# Minibinder variants against phage tail protein E

Target, phage tail protein E: MTTAEQTQNAETIADPNVKTINFDYGFKRGETTIKEVTIRKPKTGALRGLTLADLLQLDVNAIAVLTPRITSPSMSQQDVYDLDPSDLTKIGKEIISFFVKTTDEDFQ

Starting minibinder: SNDANLTIEERYKRLEEIKVLLKELKPVAKKLKKVAKEKGDKINIAIAEYLQVAVKVISQEHEDGDLFDSPSTLGNILENSIKNAKQRIKELEQ

Computed backbone of the complex, before any changes:
Amino acid sequence: MTTAEQTQNAETIADPNVKTINFDYGFKRGETTIKEVTIRKPKTGALRGLTLADLLQLDVNAIAVLTPRITSPSMSQQDVYDLDPSDLTKIGKEIISFFVKTTDEDFQ
Amino acid sequence: SNDANLTIEERYKRLEEIKVLLKELKPVAKKLKKVAKEKGDKINIAIAEYLQVAVKVISQEHEDGDLFDSPSTLGNILENSIKNAKQRIKELEQ
Repeated sequence: MTTAEQTQNAETIADPNVKTINFDYGFKRGETTIKEVTIRKPKTGALRGLTLADLLQLDVNAIAVLTPRITSPSMSQQDVYDLDPSDLTKIGKEIISFFVKTTDEDFQ
Repeated sequence: SNDANLTIEERYKRLEEIKVLLKELKPVAKKLKKVAKEKGDKINIAIAEYLQVAVKVISQEHEDGDLFDSPSTLGNILENSIKNAKQRIKELEQ
């Protein structure tokens, strides 16, 4: 096992509709603490009943409703309520980041 | 006088106020990030990074869209974010 192999694995092409969240403290699943999840861009139906203003305020109820629908491994609403505030803020950041328009993403 | 009954002119005035608030929040979020990183403060690093993305989102949505159905609400969010971020900087620097 060499450093070159680890570097090559890091070149996997990222899907712009999927982001990785590295938690500072994470959440528990049984005896395991999970510190990394992927979160995917919500489709319009997943946003039903939510407003951008709520998400921009880091409204924990809005984040807890949306997060189970878009995380892998899937987080429950209770997992969100139990997060450290820094980790909740990281989820909120990634959620709103999907509203940023990507102008040069794939103009190929 | 308030959100639901704003005239067209009042809505445009609120949109201009939002522009001013975004110009103010952007450097405050940058400063919070710098100071929080110097102190290793994980919560305030996350908040500063969130605010930088929020500024970008609001700046792009300000031109058109449903974001401004409640312009007074958005203005209040930005004002509170600036006030809270400045207070966080003050606390970190003492």

All structures and binding effects described here were computed, not measured.

## The middle of helix 2

The first variant, V53I, was predicted to impair binding relative to the starting design, which served as the template (the best design so far). Binder Val53 lay against target Lys93, Ile96 and Ser97, and isoleucine met the same residues. Its extra carbon found no new partner and may have crowded a snug site.

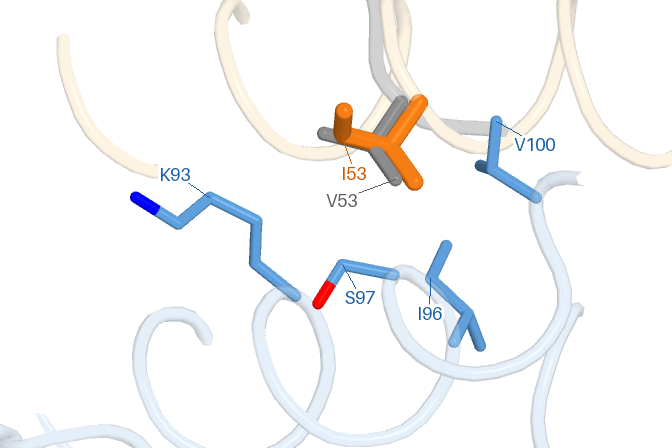
V53I, with the old side chain in gray, the new one in orange, and target Lys93, Ile96, Ser97 and Val100 in blue. Throughout, dashed lines are the polar contacts of just the one model drawn; only those that persist from model to model count as bonds in the text.

With Y50I, predicted binding was far weaker. Binder Tyr50 had hydrogen-bonded to the backbone of target Leu55 and Leu56 while nestling among Leu56, Leu58, Thr89, Gly92, Lys93 and Ile96. Isoleucine lacks both the ring and the hydroxyl, which may be why the variant could not be placed reliably on the target.

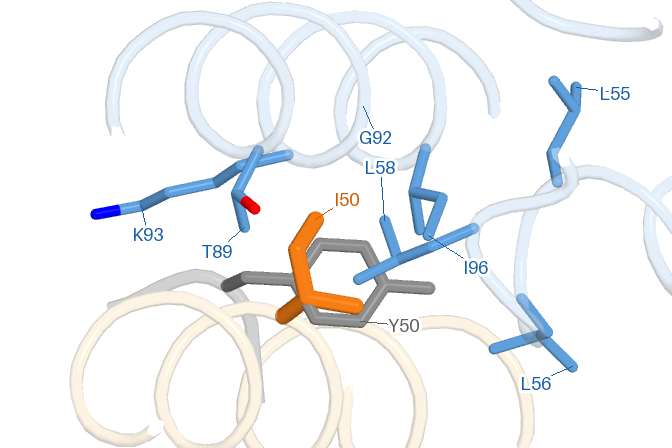
Y50I among target Leu55, Leu56, Leu58, Gly92 and Ile96.

E49F scored far below the template. Binder Glu49 had formed a salt bridge with target Lys93, whereas the phenylalanine variant gave no dependable model of the complex. A bulky hydrophobic ring probably suited this polar spot poorly.

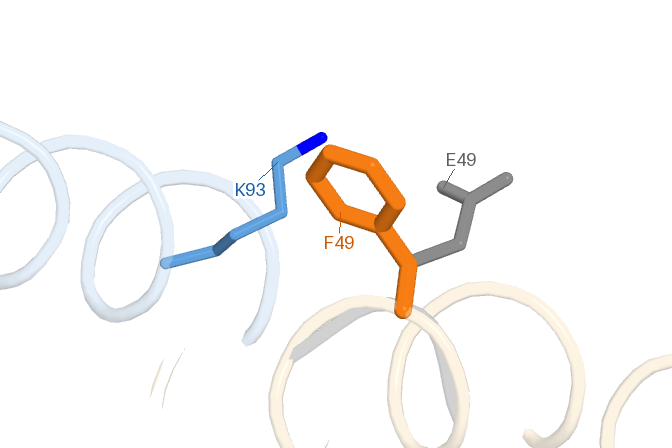
E49F overlaid on the template's pose, beside target Lys93.

V53L made a much poorer predicted binder, with no well-defined binding mode. Leucine branches farther from the backbone than valine and may not have fitted against target Lys93, Ile96 and Ser97. Since its isomer isoleucine cost less, shape seemed to matter as well as size.

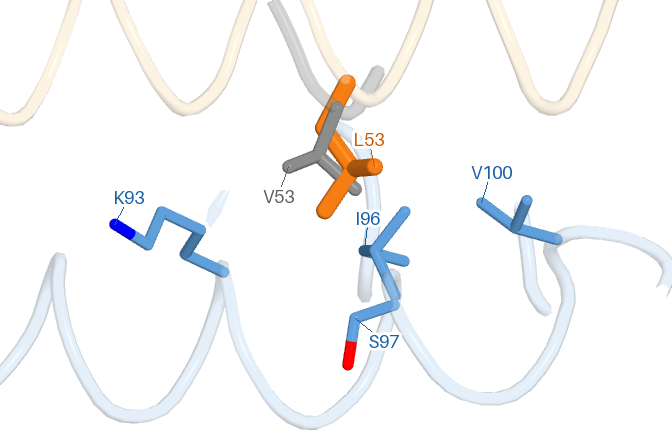
V53L near target Lys93, Ile96, Ser97 and Val100.

The predicted effect of Y50M was strongly negative, and the binder's placement became uncertain. Methionine is long and hydrophobic, but its flexible chain presumably could not stand in for a flat ring between target Leu58 and Gly92.

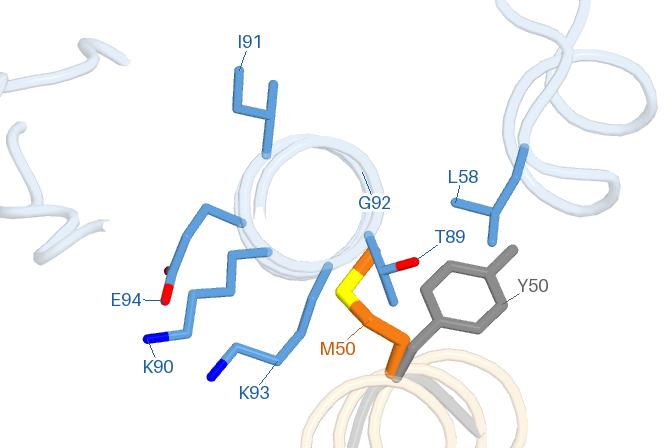
Y50M overlaid on the template's pose, with target Leu58, Thr89, Gly92 and Lys93.

## Helix 2 along the target's Ser86 to Lys93 stretch

I43R left predicted binding about the same and was not kept. Binder Ile43 had rested on target Ser86, which arginine only grazed. Elsewhere, binder Asp64 gained a salt bridge with target Lys101, so a loss and a gain may have balanced.

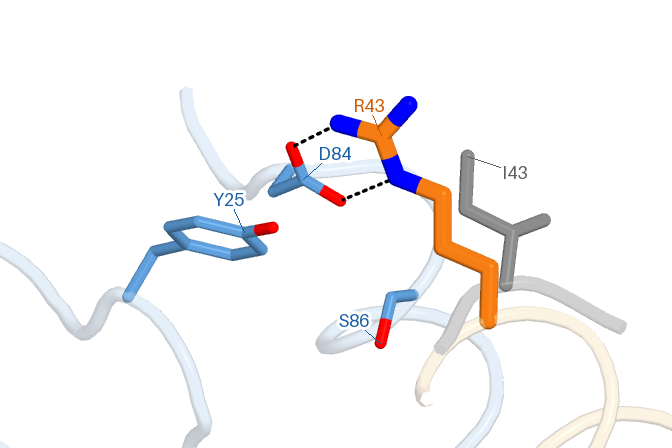
I43R near target Tyr25, Asp84 and Ser86.

Y50R was predicted to impair binding severely. No trustworthy complex emerged, plausibly because a charged side chain is costly to bury where the tyrosine had been, among target leucines and next to the positive Lys93.

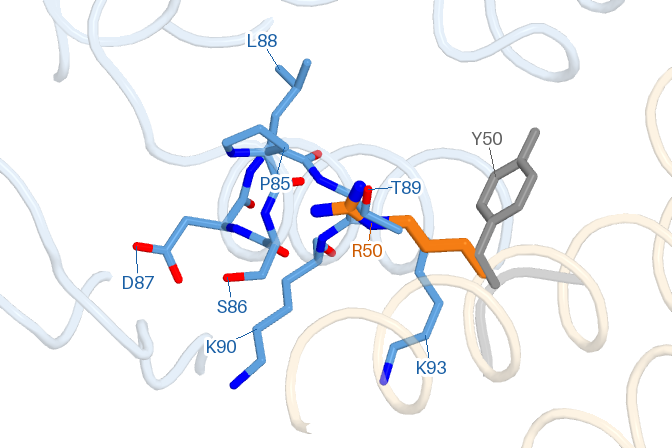
Y50R overlaid on the template's pose, near target Ser86, Thr89, Lys90 and Lys93.

E49D was predicted to improve binding, and this variant became the template. The shorter aspartate kept the negative charge but only brushed target Lys93, giving up the salt bridge, and binder Leu67 lost its contact with target Leu52. These losses do not explain the gain, though they suggest that the salt bridge was dispensable.

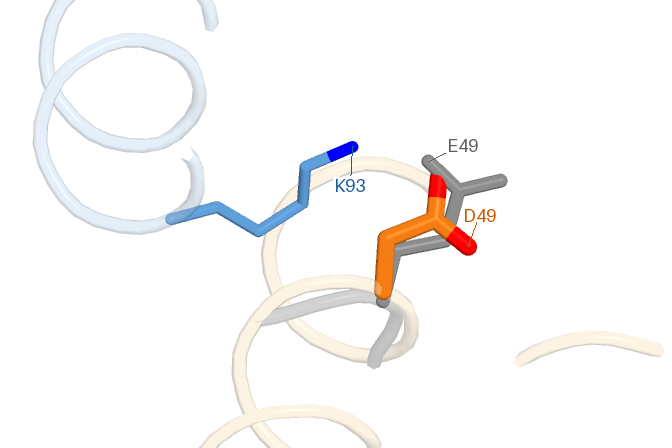
E49D beside target Lys93.

Y50F scored far below the new template and had no reliable bound arrangement. In this template, binder Tyr50 hydrogen-bonded to the backbone of target Leu56. Phenylalanine keeps the ring and removes only the hydroxyl, so the interface at this stage appeared to depend on that polar anchor.

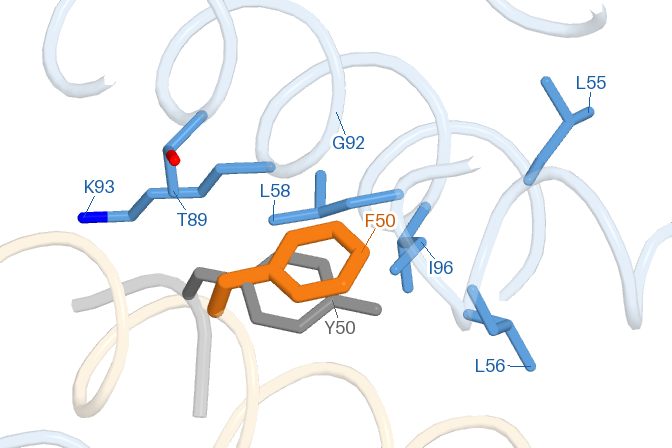
Y50F among target Leu55, Leu56, Leu58, Gly92 and Ile96.

## Helix 3 and the target's Ala53 to Gln57 stretch

Predicted binding was stronger with S81H, which was carried forward. Binder Ser81 had made no consistent contact, but the larger histidine reached target Gln57 and hydrogen-bonded to the backbone of Leu56. Binder Ile47 also came to rest on target Thr89, and binder Tyr50 gained a hydrogen bond to the backbone of target Leu58, suggesting that helix 2 was seated better too.

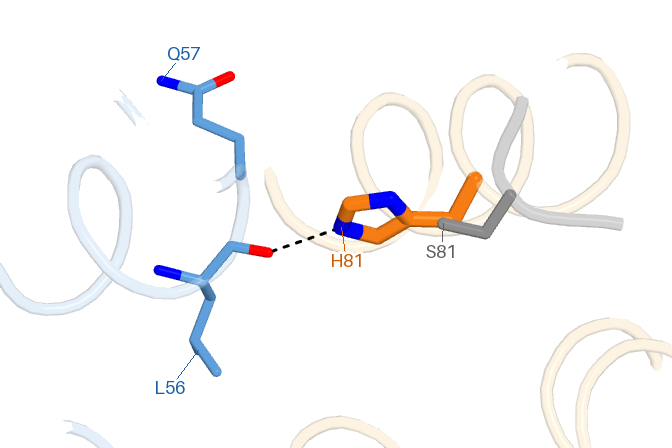
S81H beside target Leu56 and Gln57.

L74Y gave a better predicted binder, making E49D+S81H+L74Y the template. Binder Leu74 had only skimmed target Leu56, while tyrosine lay against both Ala53 and Leu56. The broad ring probably covered hydrophobic surface that leucine could hardly reach.

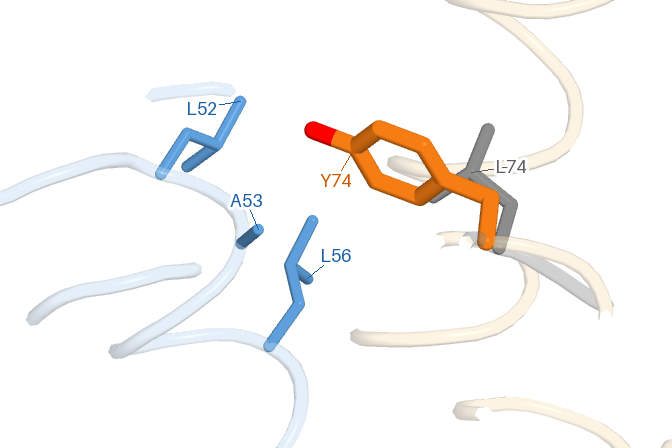
L74Y near target Leu52, Ala53 and Leu56.

I77V scored level with the template and was not adopted. The smaller valine kept binder Ile77's contact with target Gln57 but lost the one with Ala53. Meanwhile, binder Val57 met target Val100 and binder Asp66 formed a salt bridge with target Lys101, perhaps making up the difference.

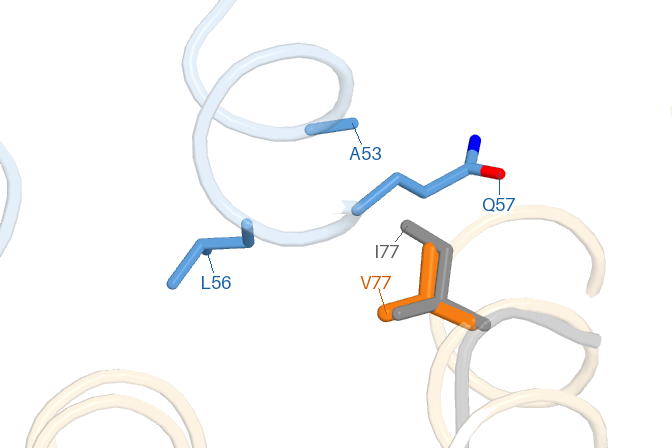
I77V near target Ala53, Leu56 and Gln57.

## Helix 2 between target Leu56 and Lys93

The reversion D49E had no clear effect on predicted binding, so aspartate stayed. Both side chains made only glancing contact with target Lys93, and the original salt bridge did not return. Aspartate's earlier advantage apparently depended on the rest of the interface.

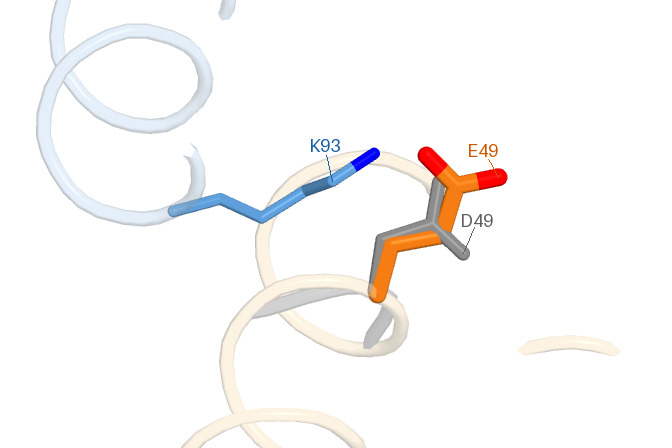
D49E beside target Lys93.

V53W had a large negative predicted effect. Tryptophan still touched target Lys93, Ile96 and Ser97, but binder Ile47 lost its contact with target Thr89. The bulky ring may have wedged helix 2 away from the target, consistent with the penalties for isoleucine and leucine here.

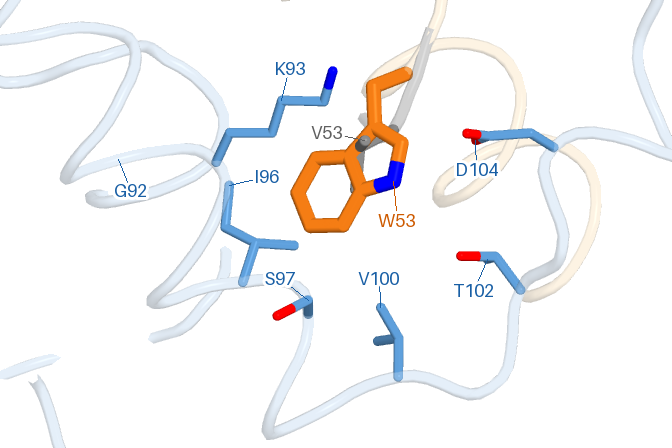
V53W near target Gly92, Lys93, Ile96, Ser97 and Val100.

Y50F, made this time on E49D+S81H+L74Y, left predicted binding essentially unchanged. Phenylalanine lost the hydrogen bonds to the target backbone from Leu55 to Leu58 but kept the ring's contacts with Leu56, Leu58, Gly92, Lys93 and Ile96. The same edit had been very costly before S81H+L74Y, so the added helix 3 contacts may have made the hydroxyl expendable, though neither edit can be credited alone. The template kept tyrosine.

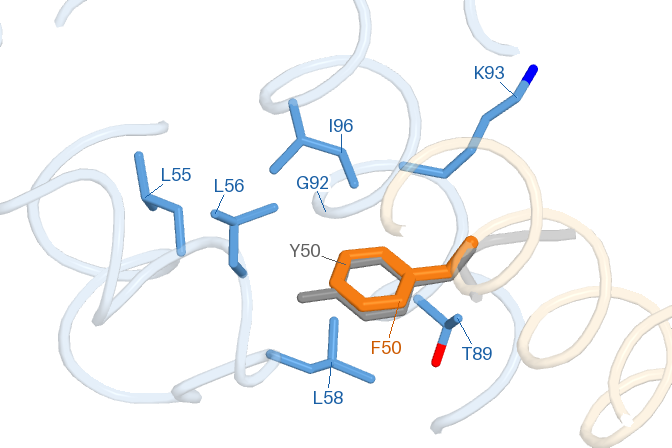
Y50F with target Leu55, Leu56, Leu58, Gly92, Lys93 and Ile96.

E61Q was neutral for predicted binding and was left out. Binder Glu61 lightly touched target Leu52, and glutamine made equally faint contact with Leu52 and Leu56. Charge seemed to matter little at this edge of the interface.

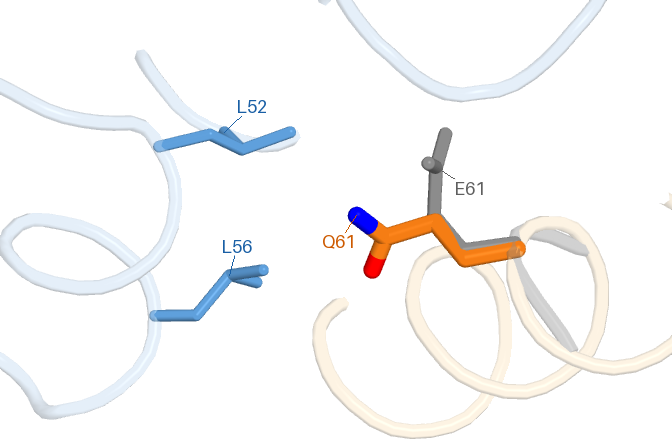
E61Q near target Leu52 and Leu56.

Y50R, repeated on the current template, was again a far poorer predicted binder whose position on the target was unresolved. An interface that tolerated losing the hydroxyl apparently still could not accept a flexible, charged chain in place of the ring.

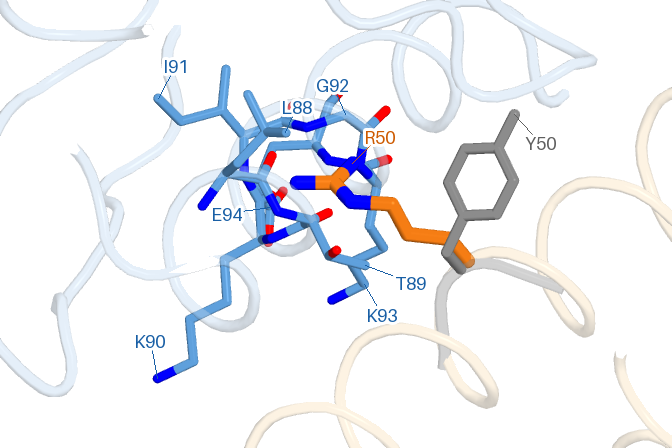
Y50R overlaid on the template's pose, near target Thr89, Gly92 and Lys93.

With A54G, predicted binding hardly moved, and the template kept alanine. Binder Ala54 had only marginal contact with target Leu56 and Ile96, as did glycine, so the methyl group probably contributed little.

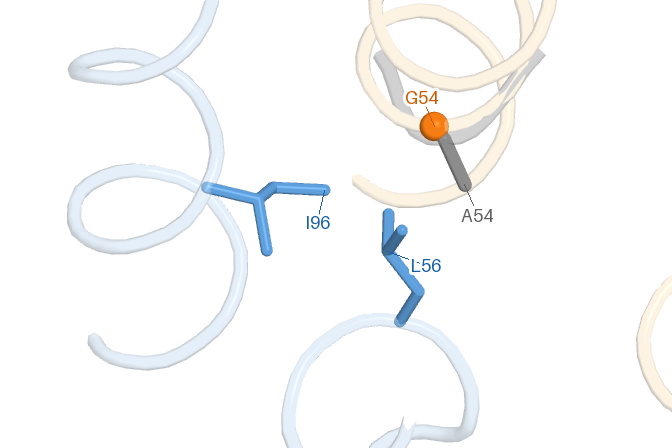
A54G near target Leu56 and Ile96.

## The interface as a whole

The best design was E49D+S81H+L74Y, with far stronger predicted binding than the starting design and a confidently modelled interface.

Its sequence: SNDANLTIEERYKRLEEIKVLLKELKPVAKKLKKVAKEKGDKINIAIADYLQVAVKVISQEHEDGDLFDSPSTYGNILENHIKNAKQRIKELEQ

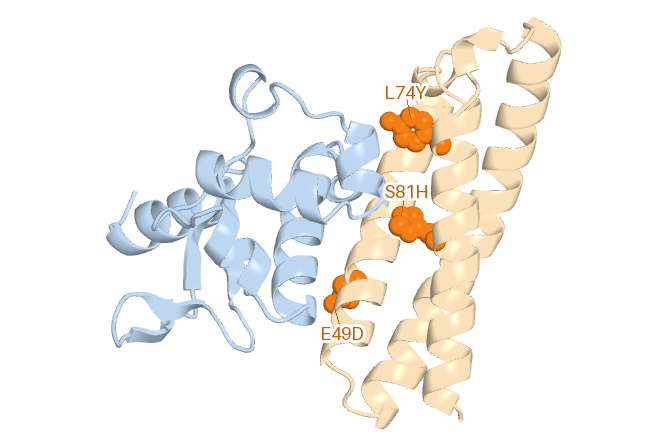
The final complex, with the target in pale blue, the binder in pale orange and the side chains of E49D+S81H+L74Y as orange spheres.

The predictions favored an interface centred on an aromatic ring at binder position 50, set among target Leu56, Leu58, Gly92, Lys93 and Ile96. Tyrosine was the safest choice, probably because it also bonded to the target backbone, and phenylalanine matched it only once helix 3 had more contacts. Position 53 did best with compact valine. On helix 3, the predictions favored side chains with enough reach: tyrosine at 74 to cover target Ala53 and Leu56, and histidine at 81 to bond to the Leu56 backbone.

Around that centre, binder Ile43, Ala46, Ile47, Val57, Ile58 and Ile77 supplied nonpolar contacts. At the ends, binder Lys42 met target Asp24 and Tyr25, while binder Gln60 and Asp64 engaged target Lys101. An acidic residue suited position 49 even without a salt bridge, and positions 43, 54, 61 and 77 each tolerated the one edit tried. The predictions argued against isoleucine, methionine or arginine at 50, side chains larger than valine at 53, and phenylalanine at 49.